Substitutions in a minibinder designed against PdxH

The starting design was a helical minibinder of 65 residues, set against pyridoxine/pyridoxamine 5'-phosphate oxidase PdxH from Pseudomonadota. All structures and outcomes described here were computed, and none was measured.

Target sequence: MTTMTLSEIANRLKKIDFCMLATKTETGAISHRPMSNNGDVEYDGDSWFFSHDDTNKVADIRRDPRVTLSFTEPPSLLGKPGIFFSIEGRATIIRERTQFQEHWVDGLERWFTQGVDTPGLVLIKVHADRIQYWDGEENGIVKV

Starting binder sequence: RSMKESMEAYIASLEANFPLTESDKATLADFREAIEEGADGMSDETLWRALRAYGAIIKKAYKNQ

In silico complex, binder last:
Amino acid sequence: MTTMTLSEIANRLKKIDFCMLATKTETGAISHRPMSNNGDVEYDGDSWFFSHDDTNKVADIRRDPRVTLSFTEPPSLLGKPGIFFSIEGRATIIRERTQFQEHWVDGLERWFTQGVDTPGLVLIKVHADRIQYWDGEENGIVKV
Amino acid sequence: RSMKESMEAYIASLEANFPLTESDKATLADFREAIEEGADGMSDETLWRALRAYGAIIKKAYKNQ
């Protein structure tokens, strides 16, 4: 069997501290920004990001929820290239306080000073539809 | 100079020295937004790494022109 399982993908994602989120702008360009990856949470096909509501990425998602997440594992100490993931998915903007409590990570108060009660706080859920990976000469597609 | 000021100077240098695509312009605007808001829980060190990686792609694309 040459295709990675979701569990194997989750194990590799634990070691990657950020991804690039690609969204479509109102002019049709594609914009990218880094998003923090919480390696303490086992990936299950959903990615979760806190954000301020008044950001370009949130406006872009409201216009078109189709997004891509790009993860890159750094090279090994011997210089072997790490795995690359491209996750095609759909984003949902969540404003429910109970969802904030469920997904909160200690230490986020540095950026979201009133915690789950921070004015303008939203939670971005990206549900993966399709995961591509490249791991040396191995590659594949996993439908979620 | 603070790390945030260094990131802003780096973005300005990319804008001044390279013929950026519309996607590059949008992406650098989003980096500026992330610098101001703290990148949704991302440390300045990690944000700086991501910005330098993106800038390296821009520089490499025009290195041999």

The binder met the target through its second and third helices and the loop between them. Along helix 2, Ser23, Ala26, Thr27 and Asp30 followed the target strand from Ile30 to Arg33. Binder Phe31 rested on target Met20 and Pro34, while Glu33 and Glu37 faced target Asp54 to Asn56. From the loop, Asp40 paired with target Lys57, and Met42 lay against target Phe18 and Pro34 to Ser36. Helix 3 covered target Phe18 and Pro34, and its Arg49 formed a salt bridge with target Asp17. This design was the first baseline.

The first design put leucine in place of Thr27 and was predicted to impair binding. Threonine had lain against target His32 and hydrogen-bonded to its backbone. The variant could not be placed reliably, so the loss of the hydroxyl is only an inferred cause.

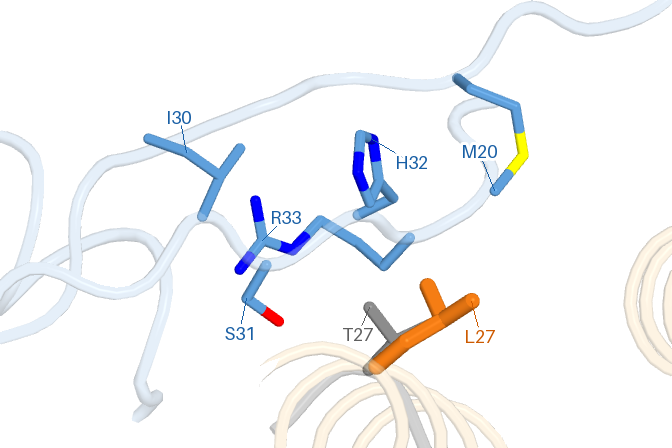
Leucine (orange) in place of Thr27 (gray), overlaid on the earlier pose, with target Met20 and Ile30 to Arg33 in blue. Each close-up shows one of several predicted models, with close polar atoms joined by dashes; the description keeps to bonds found in a majority of the models.

With methionine in place of Glu22, leucine in place of Glu37 and valine in place of Leu47, predicted affinity rose sharply. Position 22 still only grazed target Ala29, and Val47 gave up the contact with target Pro34, while binder Arg49 gained one with target Phe18. Leu37 made little contact, but it removed a negative charge beside target Asp54. Relief of that repulsion is a plausible explanation, although no substitution was isolated. All three entered the baseline.

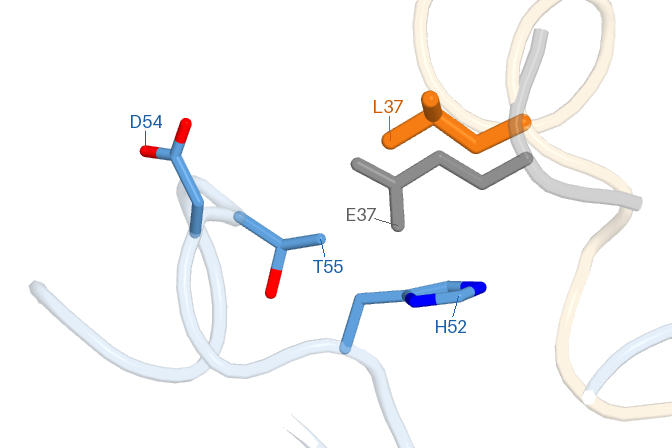
Leucine in place of Glu37, near target His52, Asp54 and Thr55.

Asparagine in place of both Thr27 and Asp40 was strongly disfavored by the calculation. No dependable pose emerged. A neutral amide cannot reproduce the salt bridge from Asp40 to target Lys57, but the altered side chain at target His32 may have mattered as well.

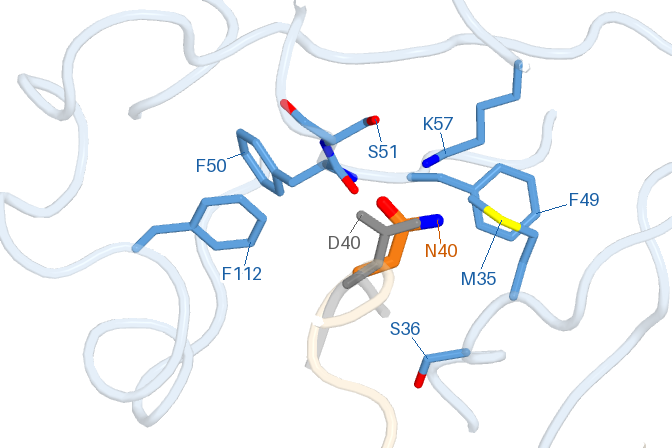
Asparagine in place of Asp40, overlaid on the earlier pose, with target Ser51, Lys57 and Phe112.

The next design carried lysine in place of Phe31, isoleucine in place of Met42 and leucine in place of Thr46. Computed binding went down steeply, and the binder's position became uncertain. The original residues had covered the largely nonpolar target surface around Phe18, Met20 and Pro34, which probably accommodated a new charge and reshaped side chains poorly.

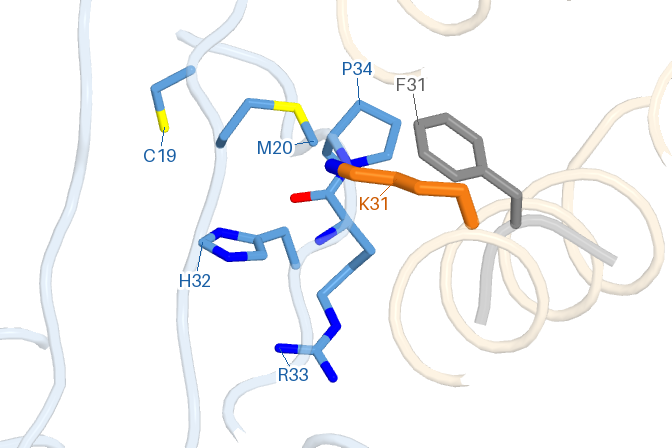
Lysine in place of Phe31, overlaid on the earlier pose, with target Met20, Arg33 and Pro34.

Glutamate in place of Met22, together with asparagine in place of Asp30, was predicted to improve binding. The restored Glu22 settled against target Ala29. Asn30 lost the salt bridge to target Arg33 but still lay against it, kept hydrogen bonds to target Ser31 and Asn56, and added one to the backbone of target His32. Unlike a carboxylate, an amide can donate hydrogen bonds, which may have outweighed the loss of backbone bonds from binder Ala26 and Thr27 to target Ser31. Both substitutions were carried forward.

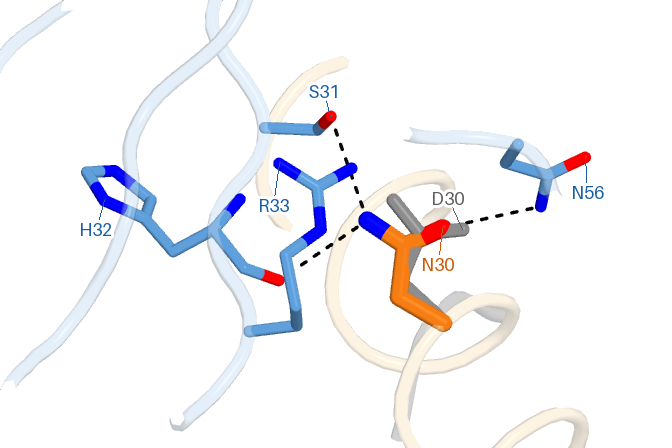
Asparagine in place of Asp30, among target Ser31, His32, Arg33 and Asn56.

Threonine in place of Asn30, arginine in place of Phe31 and serine in place of Gly41 made predicted affinity fall far below the baseline. Without a trustworthy pose, the cause remained open. Threonine may have been too short for the bonds Asn30 made, arginine brought charge toward target Met20 and Pro34, and serine may have strained the binder loop near target Trp111.

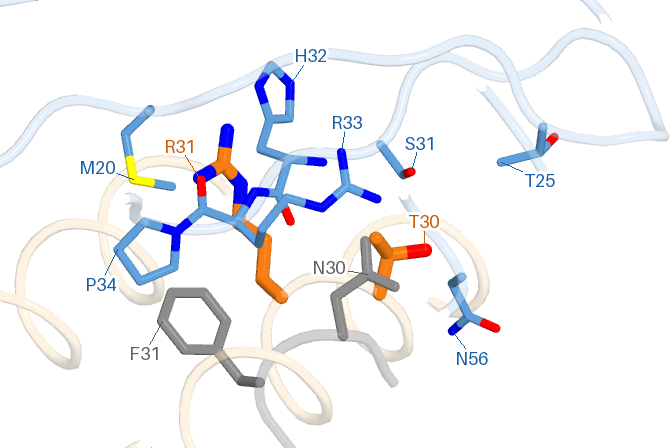
Threonine in place of Asn30 and arginine in place of Phe31, overlaid on the earlier pose, with target Met20, Ser31 to Pro34 and Asn56.

A design with isoleucine in place of Ser23 and asparagine in place of Arg49 was heavily disfavored by the calculation. Its placement was unresolved. It lacked both the hydroxyl that had bonded to the backbone of target Ile30 and the charge that had paired with target Asp17, and either loss could have contributed.

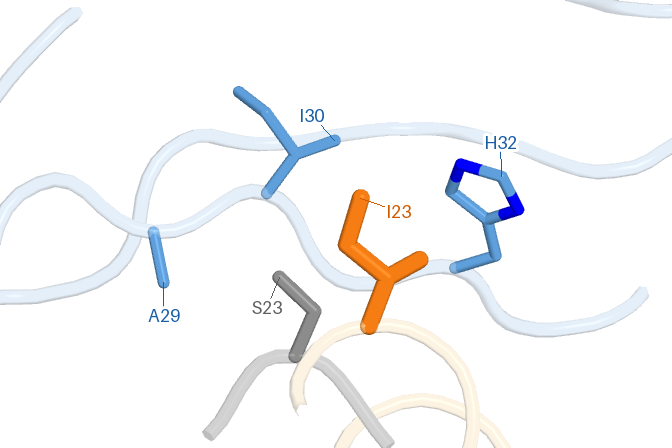
Isoleucine in place of Ser23, beside target Ala29, Ile30 and His32.

With isoleucine in place of Glu33 and aspartate in place of Ala39, computed binding went down markedly. Glu33 had lain along target Thr55 and Asn56 and bonded to the latter's backbone, whereas isoleucine found no lasting contact. Position 39 went from brushing target Trp111 to brushing target Thr55, and binder Asp40 came away from target Ser51. Both helix and loop appeared to have been disturbed.

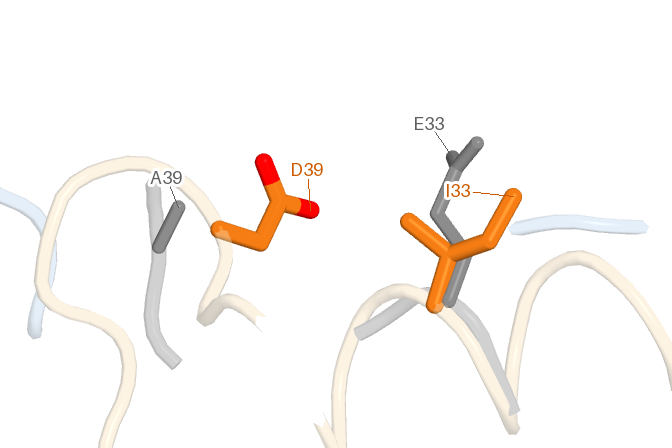
Isoleucine in place of Glu33 and aspartate in place of Ala39, with the old binder overlaid on the new pose and no target residue close enough to draw.

Glutamine in place of Asn30, on its own, was predicted to impair binding severely. It hydrogen-bonded to target Arg33 instead of Ser31, His32 and Asn56, and binder Glu33 also lost its hold on target Asn56. New strand contacts from binder Ser23 and Ala26 did not compensate. One extra methylene apparently carried the amide past its partners.

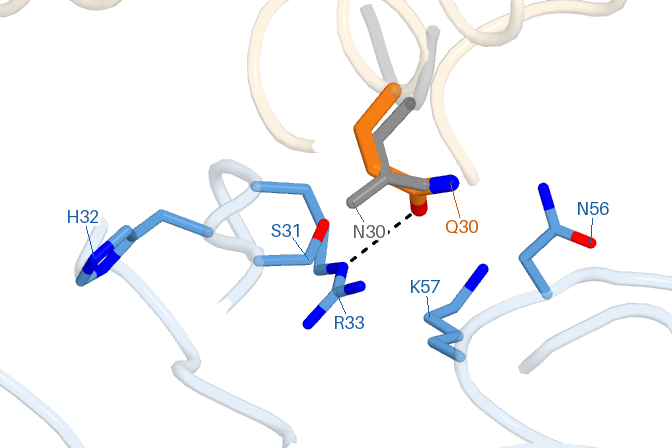
Glutamine in place of Asn30, with target Ser31 to Arg33, Asn56 and Lys57.

Tyrosine in place of Glu33 brought a large fall in predicted affinity. The model gave no reliable arrangement of the complex. A bulky, rigid ring presumably could not follow target Thr55 and Asn56 or bond to the backbone there as glutamate had.

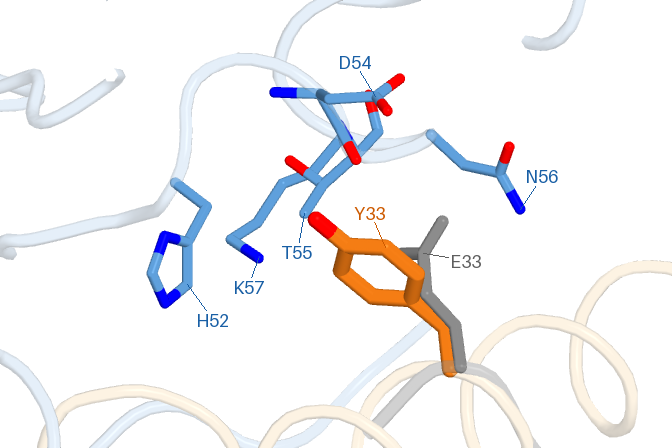
Tyrosine in place of Glu33, overlaid on the earlier pose, with target His52 and Asp54 to Lys57.

Another design combined histidine in place of Ala26, lysine in place of Glu33 and tyrosine in place of Arg49. The calculation strongly disfavored it and left its pose in doubt. Added bulk near target Ser31, a reversed charge beside target Asn56 and the loss of a partner for target Asp17 were all possible causes.

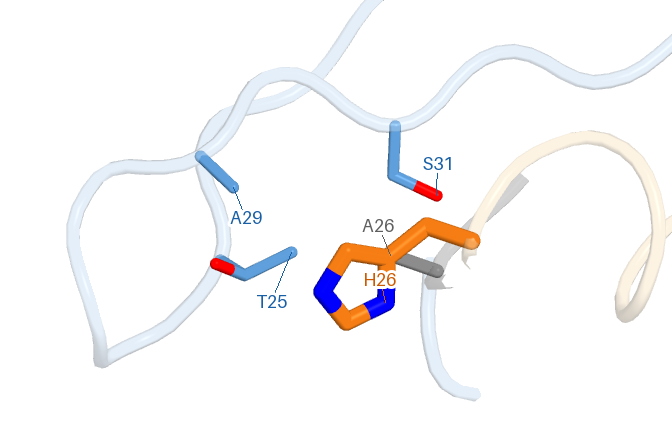
Histidine in place of Ala26, near target Thr25, Ala29 and Ser31.

With arginine in place of Leu37, computed binding went up. Leucine had only skimmed target Asp54 and Thr55. Arginine formed a salt bridge with that aspartate, hydrogen-bonded to its backbone and lay against the threonine. Made alone, this substitution suggested that the acidic target loop rewards a long, positive side chain. The design became the baseline.

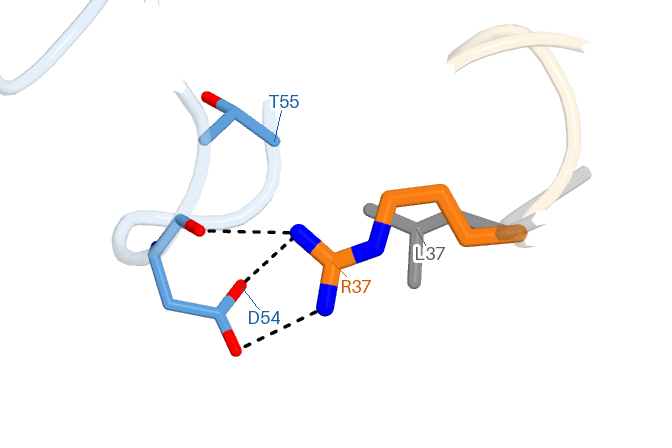
Arginine in place of Leu37, beside target Asp54 and Thr55.

Glutamate in place of Asn30 and tryptophan in place of Tyr54 were together predicted to impair binding greatly. No pose was convincing. Glutamate combined the length of glutamine with a negative charge near target Asp60, which made it a likely contributor. Binder Tyr54 had scarcely reached target His32, but an effect of the larger ring could not be excluded.

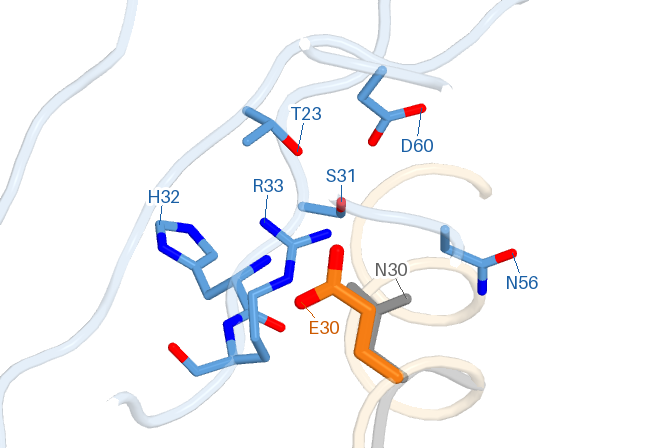
Glutamate in place of Asn30, overlaid on the earlier pose, with target Ser31 to Arg33, Asn56 and Asp60.

Aspartate in place of Asn30 restored the starting residue, and predicted affinity fell sharply. The salt bridge to target Arg33 returned, as did the backbone bonds from binder Ala26 and Thr27 to target Ser31, and binder Asp40 gained a bond to target His52. However, position 30 lost its bond to the backbone of target His32. A neutral donor seemed to be worth more here than the ion pair.

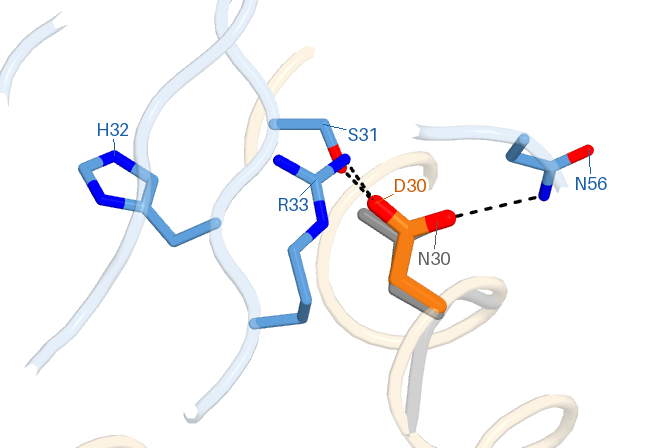
Aspartate in place of Asn30, among target Ser31, His32, Arg33 and Asn56.

Leucine in place of both Glu22 and Met42, with aspartate in place of Ala50, sent computed binding far down. The binder shifted. Leu22 stayed peripheral, and Leu42 still touched target Pro34 to Ser36 but lost the backbone bond to target Trp111. Asp50 kept contact with target Phe18 but not Pro34. Binder Asp40 left target Ser51, and the salt bridge from Arg49 to target Asp17 broke. A carboxylate on the nonpolar patch may have driven the shift, though it was not tested alone.

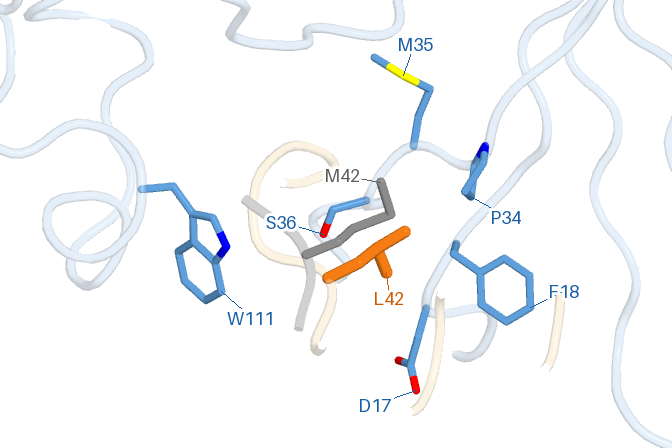
Leucine in place of Met42, with target Phe18, Pro34 to Ser36 and Trp111.

Valine in place of Phe31 and glutamine in place of Glu33 were disfavored by the calculation by a wide margin. Gln33 preserved the contacts with target Thr55 and Asn56, but Val31 no longer reached target Met20 or Pro34. That lost packing looked the likelier cause. New contacts from binder Arg37 to target His52 and from binder Gly38 to target Trp111 did not offset it.

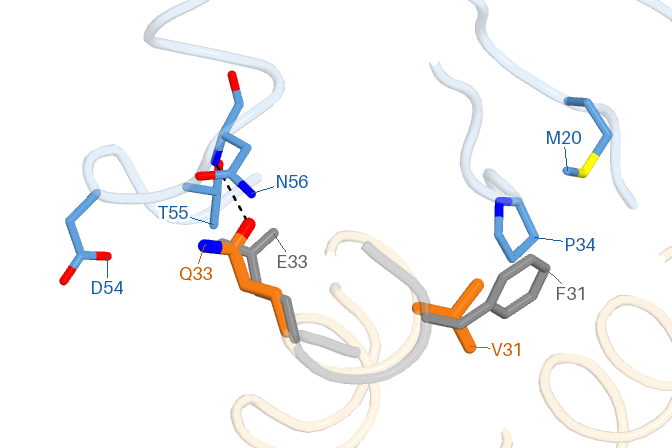
Glutamine in place of Glu33 and valine in place of Phe31, with target Met20, Pro34 and Asp54 to Asn56.

With methionine in place of Arg37 and asparagine in place of Arg49, predicted affinity fell. Met37 retained only the contact with target Thr55, and Asn49 made no persistent contact. Target Phe18 gained binder Met42 as a neighbor but lost Ala50, and binder Asp40 bonded to target His52. The missing salt bridges to target Asp54 and Asp17 probably explained the decline.

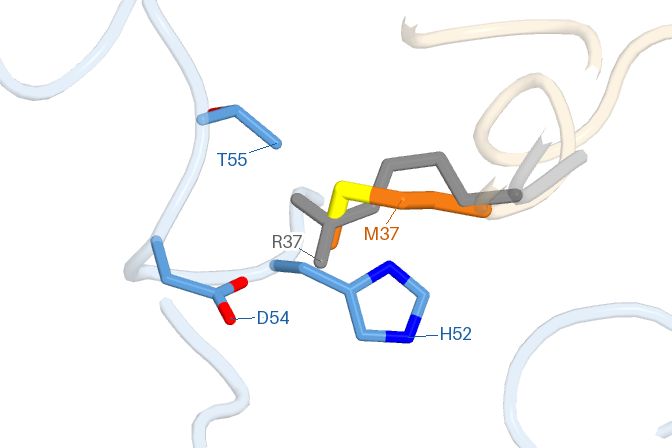
Methionine in place of Arg37, near target His52, Asp54 and Thr55.

The best design overall was the one that introduced Arg37, and its predicted affinity was far above that of the start. It had a confidently modelled interface and carried asparagine in place of Asp30, arginine in place of Glu37 and valine in place of Leu47.

Final binder sequence: RSMKESMEAYIASLEANFPLTESDKATLANFREAIERGADGMSDETVWRALRAYGAIIKKAYKNQ

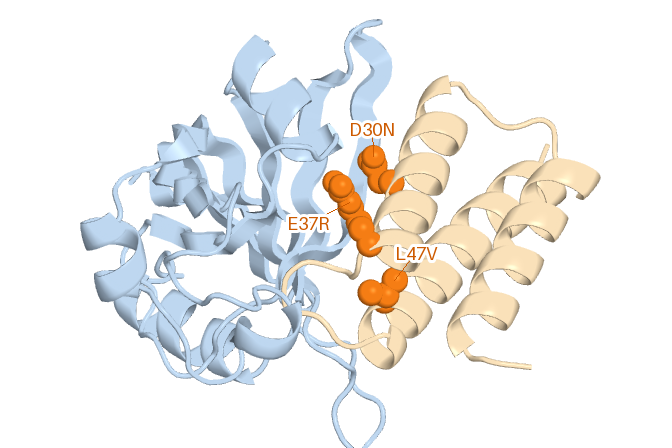
The final complex, with the target in pale blue, the binder in pale orange and the side chains that differ from the start as orange spheres.

Against this target, the predictions favor asparagine at binder position 30, bonding to target Ser31, His32 and Asn56, and arginine at 37, facing target Asp54. They also prefer threonine to leucine at 27, against target His32, and glutamate to tyrosine at 33, along target Thr55 and Asn56. Each of these preferences rests on a single substitution.

Combined substitutions give less certain support for keeping binder Phe31, Met42, Thr46 and Ala50 over target Phe18, Met20 and Pro34. The same holds for binder Ser23 at the backbone of target Ile30, and for Asp40 and Arg49 opposite target Lys57 and Asp17. The predictions argue against a longer or acidic side chain at 30, a bulky or nonpolar one at 33, a small one at 31, and charge at 31 or 50, where the binder covers the nonpolar patch.